# Mutating a minibinder against a plasmid stabilization protein

The target was a plasmid stabilization protein from *Geoalkalibacter subterraneus*.

Target sequence: MAHRIVWSPQALSDVEGIAEYIEQDSPFYARTVVARIVAATRNLVQFPMTGRVVPEMRDFAFREVFAFNYRIIYQVEETVVTIVAVVHGKRLLDTGCDE

Starting binder: NAVRRALILAAIALSAGDDEELYEQARDLREKYSPEEIERKMESAGISPEQLRRLASRLISSGDEDSEEARKILASLFQKLFAALQ

Co-folded model of the target and the binder:
């Protein structure tokens, strides 16, 4: 069954900030980065398990793929892939949860 | 700042659909007009950053009938904004 892509408010805010930051120096590169991010998420419609499990999270439903140095964090459910966050590759996610 | 972010994301999302001219037009207007003037024109035209953000989200999600409708609405909002600033 094909998955539907949904963007969380946090992930949208992440991409907005990335685009705004890059555009100050290079509008072309801002467009290129965002286009790559979106294209990577569109691929998840058919191949939701293509990303690796996020190493700092305890839930194996959370996976990541990369666009340039950005981590695209997503959660896989039965019919929906939710884009949860988009972060720079070295940044650790703040889960706020105990183990 | 939220206005600028939403406008940038929406323009990029819309231009990814084959027409780079819209993104360049939106960028040129941001260079020509102050952020405050653009915000005023958006408010008077009934265009909010939340509306742009929601439409951009629909457009960049999976490409289905809902995303095509979002594309049409978003494009019309940009045309309205361009006309208001001319």
């Amino acid at each position: 069954m094909a998955h539907r892509i949904v963007w969380s408010p946090q992930a949208l805010s992440d991409v907005e900030g990335i685009a705004e930051y890059i555009e100050q120096d290079s509008p072309f590169y801002a467009r290129t980065v965002v286009a790559r991010i979106v294209a990577a998420t569109r691929n998840l419609v058919q191949f939701p398990m293509t990303g690796r499990v996020v190493p700092e999270m305890r839930d194996f439903a959370f996976r990541e793929v990369f666009a340039f140095n950005y981590r695209i964090i997503y959660q896989v459910e039965e019919t929906v892939v939710t884009i949860v966050a988009v972060v720079h590759g070295k940044r650790l996610l703040d889960t706020g949860c105990d183990e | 700042n939220a206005v600028r972010r939403a406008l940038i994301l929406a323009a990029i999302a819309l231009s990814a659909g084959d027409d780079e001219e819209l993104y360049e037009q939106a960028r040129d207007l941001r260079e020509k007009y102050s952020p405050e003037e653009i915000e005023r024109k958006m408010e008077s035209a009934g265009i909010s950053p939340e509306q742009l953000r929601r439409l951009a989200s629909r457009l960049i999600s999976s490409g289905d009938e809902d995303s095509e409708e979002a594309r049409k609405i978003l494009a019309s909002l940009f045309q309205k904004l361009f006309a208001a600033l001319q």

Every structure and binding outcome described here was computed, not measured.

## 1. Ile8Arg + Ala11Gly + Ala45Val

Binder Ile8, in helix 1, lay against target Ala19, Glu20 and Glu23; neither mutated alanine made steady contact. With these mutations, predicted affinity fell, and the starting binder remained the current lead. Arg8 formed a salt bridge with Glu23, but binder Ile12 lost target Arg31. Glycine may have destabilized the helix, though its effect was not isolated.

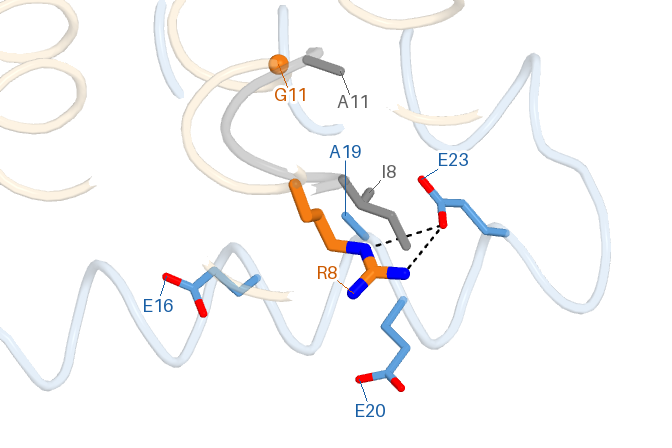
Ile8Arg + Ala11Gly with target Glu16, Ala19, Glu20 and Glu23 (old side chains gray, new ones orange, target residues blue). Dashes in these pictures mark polar contacts in a single prediction; only those that persist from model to model count as bonds in the text.

## 2. Ala16Leu + Ile60Met

Binder Ala16 had no steady partner, while Ile60, in helix 4, touched target Trp7 and Val38 and made a backbone hydrogen bond to Arg42. Given these mutations, binding was expected to improve, and the design became the current lead. Leu16 reached target Ala35 and Val38; Met60 added target Leu12 but lost the hydrogen bond. Either or both probably helped by burying more nonpolar surface.

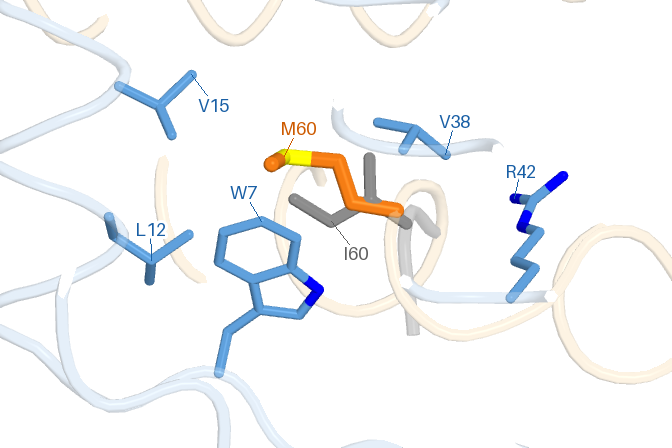
Ile60Met with target Trp7, Leu12, Val15, Val38 and Arg42.

## 3. Arg5Leu + Ile12Trp + Met60Phe

Binder Arg5 formed a salt bridge with target Glu20, Ile12 nestled against target Ala30, Arg31 and Val34, and Met60 covered target Trp7, Leu12 and Val38. Next to the current lead, this design was predicted to bind far worse. Leu5 lost the salt bridge and Trp12 lost Ala30, whereas Phe60 kept its neighbors. The missing charge and tryptophan's bulk were both plausible causes.

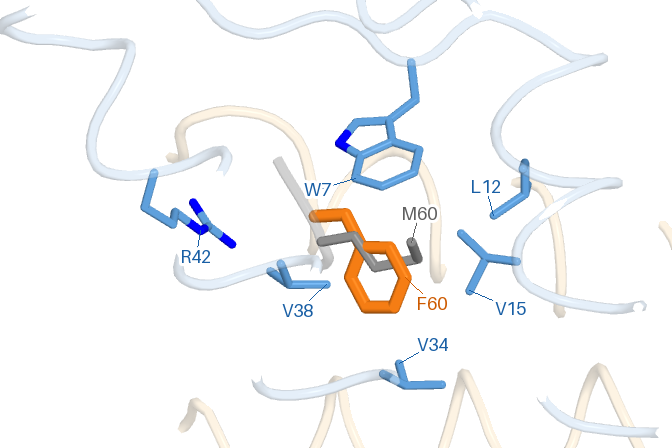
Met60Phe with target Trp7, Leu12, Val38 and their neighbors.

## 4. Asn1Gln

Asn1, at the binder's tip, only grazed target Glu20. The substitution was neutral for predicted affinity. Gln1 found no steady partner, suggesting that this position contributed little.

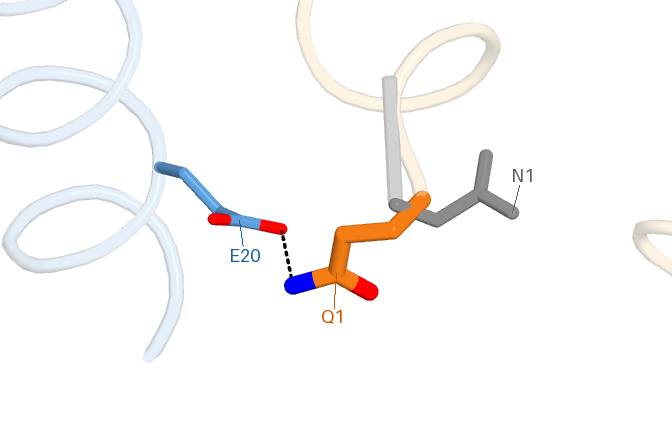
Asn1Gln with target Glu20.

## 5. Ala6Leu + Arg30Ser

Binder Ala6 brushed target Glu16, and Arg30, in helix 2, paired with target Glu23. In the prediction, this design seemed to bind less strongly than the current lead. Leu6 added little and Ser30 fell out of contact. Losing that salt bridge probably mattered, even though binder Arg27 formed one with Glu23 instead.

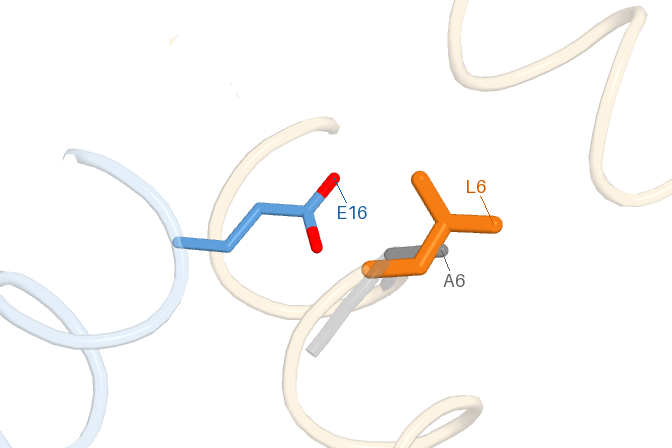
Ala6Leu with target Glu16.

## 6. Ser15Glu + Arg27Met + Leu59Ala

Binder Ser15 hydrogen-bonded to target Arg31, Arg27 touched target Glu23 and Pro27, and Leu59's backbone bonded to target Arg42. Once these were altered, the modelled grip loosened greatly. Glu15 paired with Arg31 and Met27 leaned on it, but Ala59 lost contact and the binder shifted, taking its Ile12 off target Ala30 and Arg31. An attractive charge pair apparently could not offset the disturbed fit.

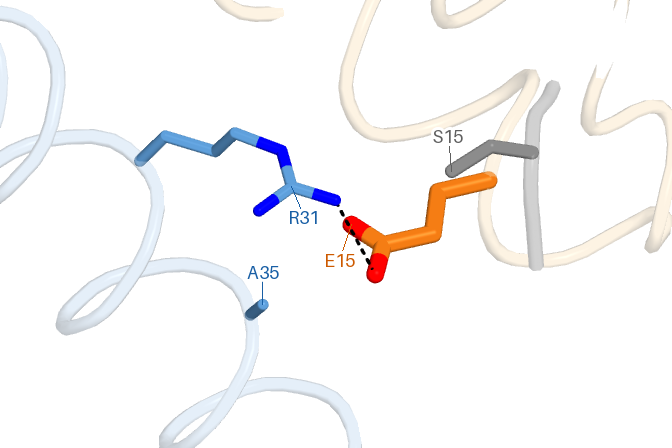
Ser15Glu with target Arg31 and Ala35, the old binder overlaid on the new pose.

## 7. Ala13Leu

Binder Ala13, in helix 1, made no steady contact. With leucine there, computed affinity rose, and this became the current lead. Leu13 only skimmed target Val34 and Val38, but binder Leu9 gained Val34 and Met60 gained target Val15, while some other contacts lapsed. The larger side chain may have helped the surrounding nonpolar residues settle together.

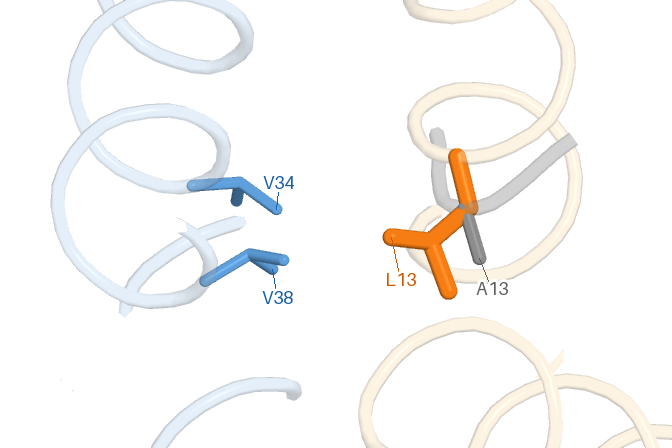
Ala13Leu with target Val34 and Val38.

## 8. Arg5Gln + Leu13Lys

Binder Arg5 paired with target Glu20, and Leu13 bordered target Val34 and Val38. Given these mutations, binding was expected to diminish sharply. Gln5 traded the salt bridge for a hydrogen bond, and Lys13 lay against Val38, close to target Arg42. Weaker attraction at one site and repulsion at the other could both have contributed.

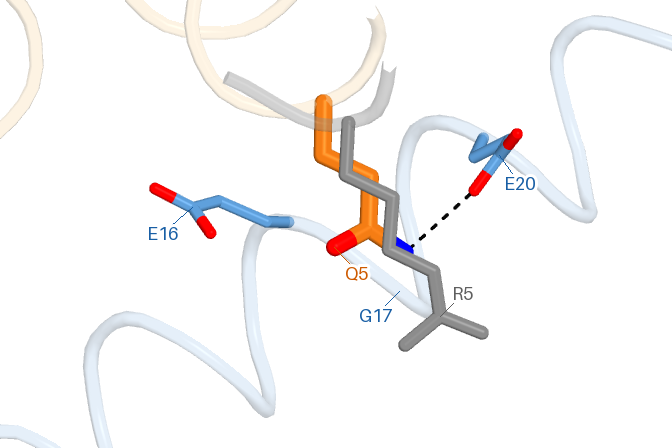
Arg5Gln with target Glu16, Gly17 and Glu20.

## 9. Arg4Ile + Ala6Pro + Arg53Gln

Binder Arg4 and Arg53 formed salt bridges with target Glu20 and Glu16, respectively, and Ala6 grazed Glu16. This design was predicted to bind about as well as the current lead, which was kept. Both bridges disappeared, but Gln53 hydrogen-bonded to Glu16 and Pro6 rested against it, perhaps compensating.

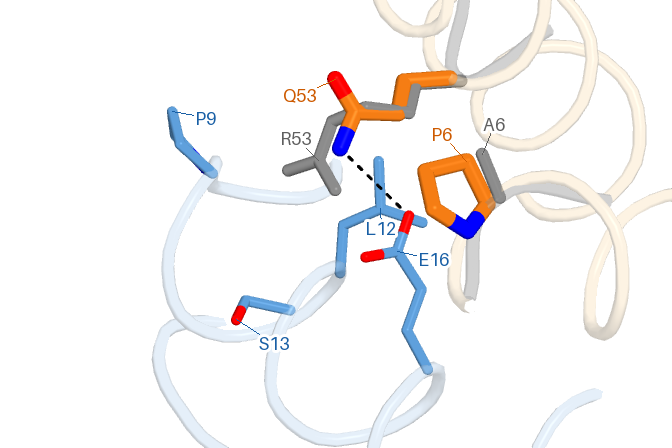
Arg53Gln + Ala6Pro with target Pro9, Leu12, Ser13 and Glu16.

## 10. Ser15Arg + Arg30His

Binder Ser15 hydrogen-bonded to target Arg31, and Arg30 paired with target Glu23. These substitutions reduced predicted affinity. Arg15 placed a positive charge beside Arg31, and His30 made no steady contact. Repulsion, the lost salt bridge or both could explain the decline.

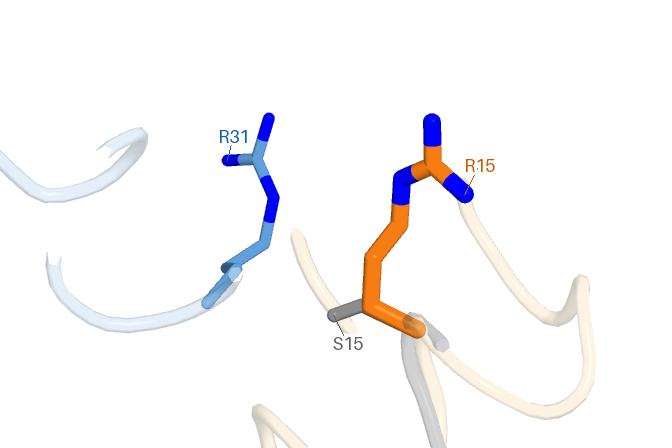
Ser15Arg with target Arg31.

## 11. Ser61Ala

Binder Ser61, ending helix 4, hydrogen-bonded to the backbone of target Ile5. As modelled, the design seemed to bind about as strongly as the current lead and was not adopted. Ala61 still touched Ile5, so the hydrogen bond appeared dispensable.

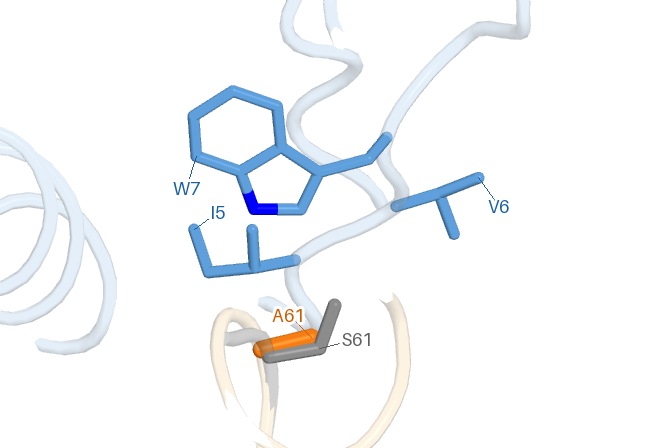
Ser61Ala with target Ile5, Val6 and Trp7.

## 12. Glu65Pro

Binder Glu65, in helix 5, had no steady target contact. Proline left the predicted grip about as it was, and the current lead stood. Pro65 also stayed off the interface, which probably explained the tolerance.

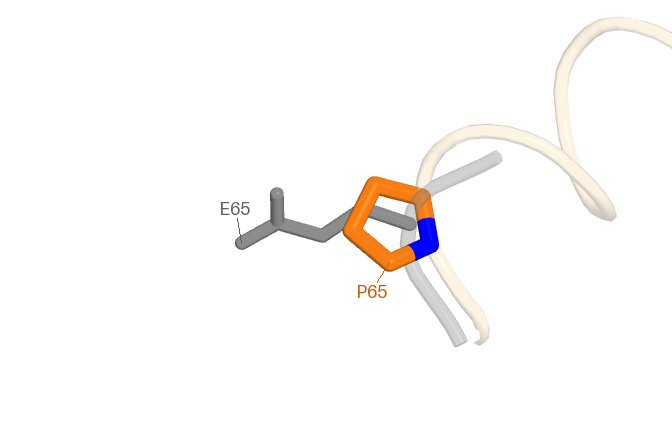
Glu65Pro, with no target residue near enough to draw.

## 13. Ile8Ala

Binder Ile8 rested on target Ala19 and Glu20. When it was shortened to alanine, computed affinity fell. Ala8 scarcely reached target Glu23, and binder Ile12 lost target Ala30. Position 8 apparently needed a side chain long enough to span the gap.

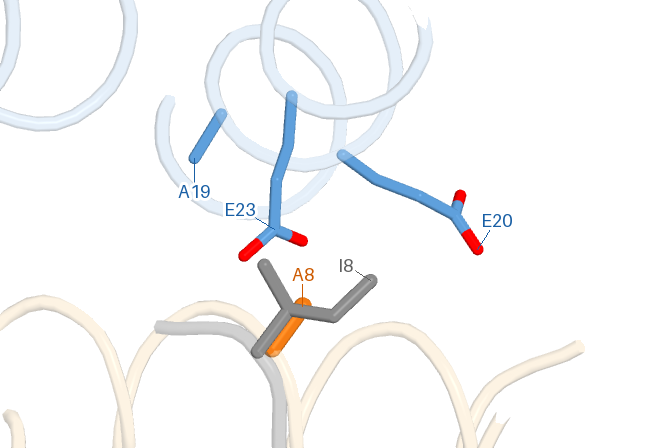
Ile8Ala with target Ala19, Glu20 and Glu23.

## 14. Asp18Gly + Leu59Met + Ser62Thr

Binder Asp18 sat in a loop without steady target contact, while the backbones of Leu59 and Ser62 hydrogen-bonded to target Arg42. Given these mutations, binding was expected to improve, and all three entered the current lead. Met59 and Thr62 kept the same bonds and Gly18 gained no partner, so the contacts did not explain the gain.

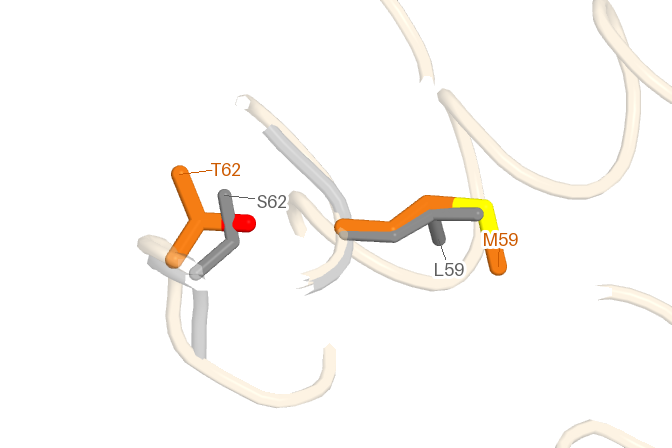
Ser62Thr + Leu59Met, with no target residue near enough to draw.

## 15. Arg5Lys + Ser57Ala + Ser61Ala

Binder Arg5 paired with target Glu20, while both serines made only glancing contacts around target Trp7. Next to the current lead, this design was predicted to bind about equally well and was set aside. Ala57 remained marginal, and Ala61 made a backbone bond to target Arg42. Lys5 lay against target Glu16 and Glu20 without the salt bridge, so positive charge nearby may have sufficed.

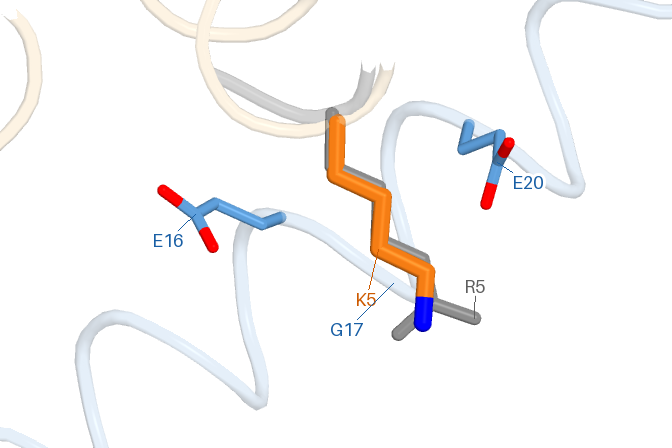
Arg5Lys with target Glu16, Gly17 and Glu20.

## 16. Ile8Arg + Ser67Gly

Binder Ile8 touched target Ala19 and Glu20, and Ser67 brushed target Arg42. The substitutions were roughly neutral for predicted affinity and were not kept. Gly67 made no steady contact, while Arg8 bridged to target Glu20 and Glu23. Binder Arg4 and Tyr23 lost their bonds to those glutamates, suggesting an even exchange.

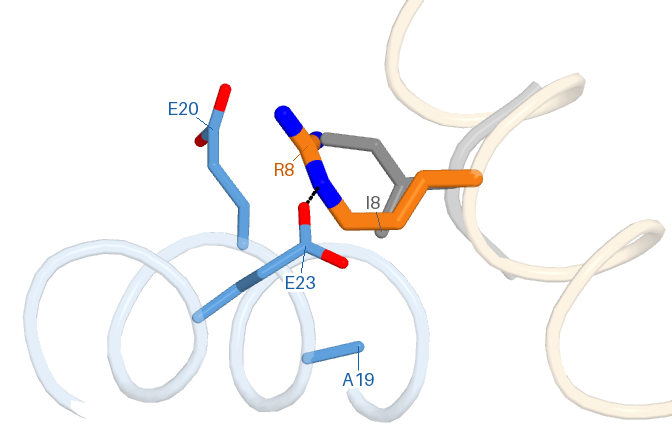
Ile8Arg with target Ala19, Glu20 and Glu23.

## 17. Ser57Ala

Binder Ser57 lightly touched target Trp7 and Leu12. The modelled variant seemed to bind about as strongly as the current lead, which stayed. Ala57 made the same faint contacts, suggesting that the hydroxyl added little.

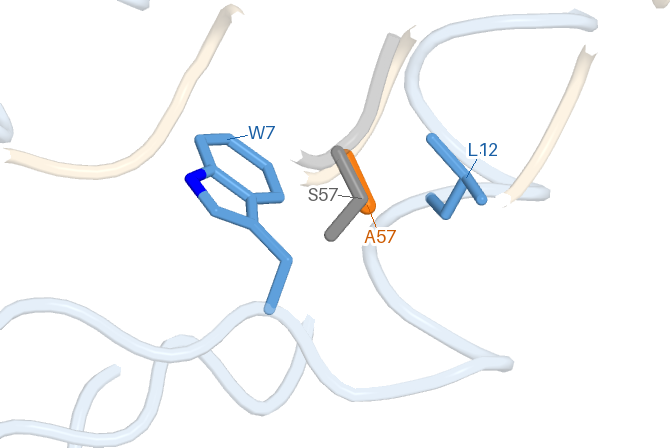
Ser57Ala with target Trp7 and Leu12.

## 18. Ile8Arg

Binder Ile8, against target Ala19 and Glu20, was now changed to arginine alone. The predicted grip stayed about the same. Arg8 again paired with target Glu20 and Glu23 as binder Arg4 and Tyr23 lost their bonds. This hinted that design 1 had suffered from its other mutations, although its parent sequence differed.

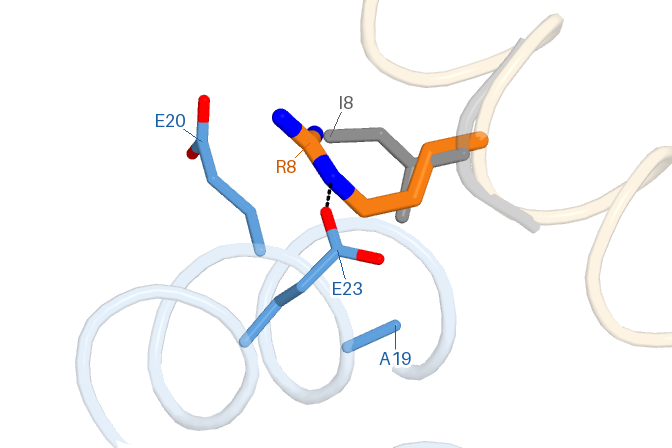
Ile8Arg beside target Ala19, Glu20 and Glu23.

## What this target wants from a binder

Design 14 was the best overall, predicted to bind far better than the start, with a confidently modelled interface. It carried Ala13Leu + Ala16Leu + Asp18Gly + Leu59Met + Ile60Met + Ser62Thr.

Final binder: NAVRRALILAAILLSLGGDEELYEQARDLREKYSPEEIERKMESAGISPEQLRRLASRMMSTGDEDSEEARKILASLFQKLFAALQ

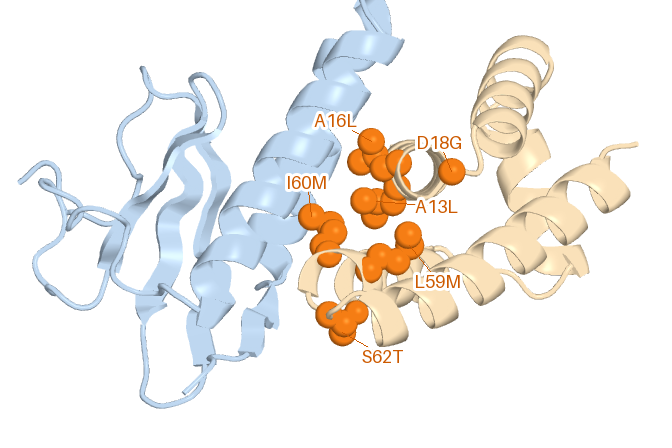
The final complex, with the target pale blue, the binder pale orange and mutated side chains as orange spheres.

The predictions favored a nonpolar center, with binder Leu9, Ile12, Leu16 and Met60 covering target Trp7, Val15, Ala30, Val34, Ala35 and Val38. Leucine at neighboring position 13 was the only improvement isolated by a single mutation. Position 8 needed reach, which isoleucine or arginine supplied and alanine did not.

Around that center, they favored positive side chains at binder positions 5 and 30, facing target Glu20 and Glu23, and a small polar residue at 15, facing target Arg31. These preferences were less certain because they came from combined mutations. Binder position 53 accepted arginine or glutamine against target Glu16, and the backbone at 59 and 62 held target Arg42.

The predictions argued against tryptophan at binder position 12, lysine at 13 and either charge at 15, each also tested only in combination. Extra salt bridges to glutamates that already had partners brought no predicted gain.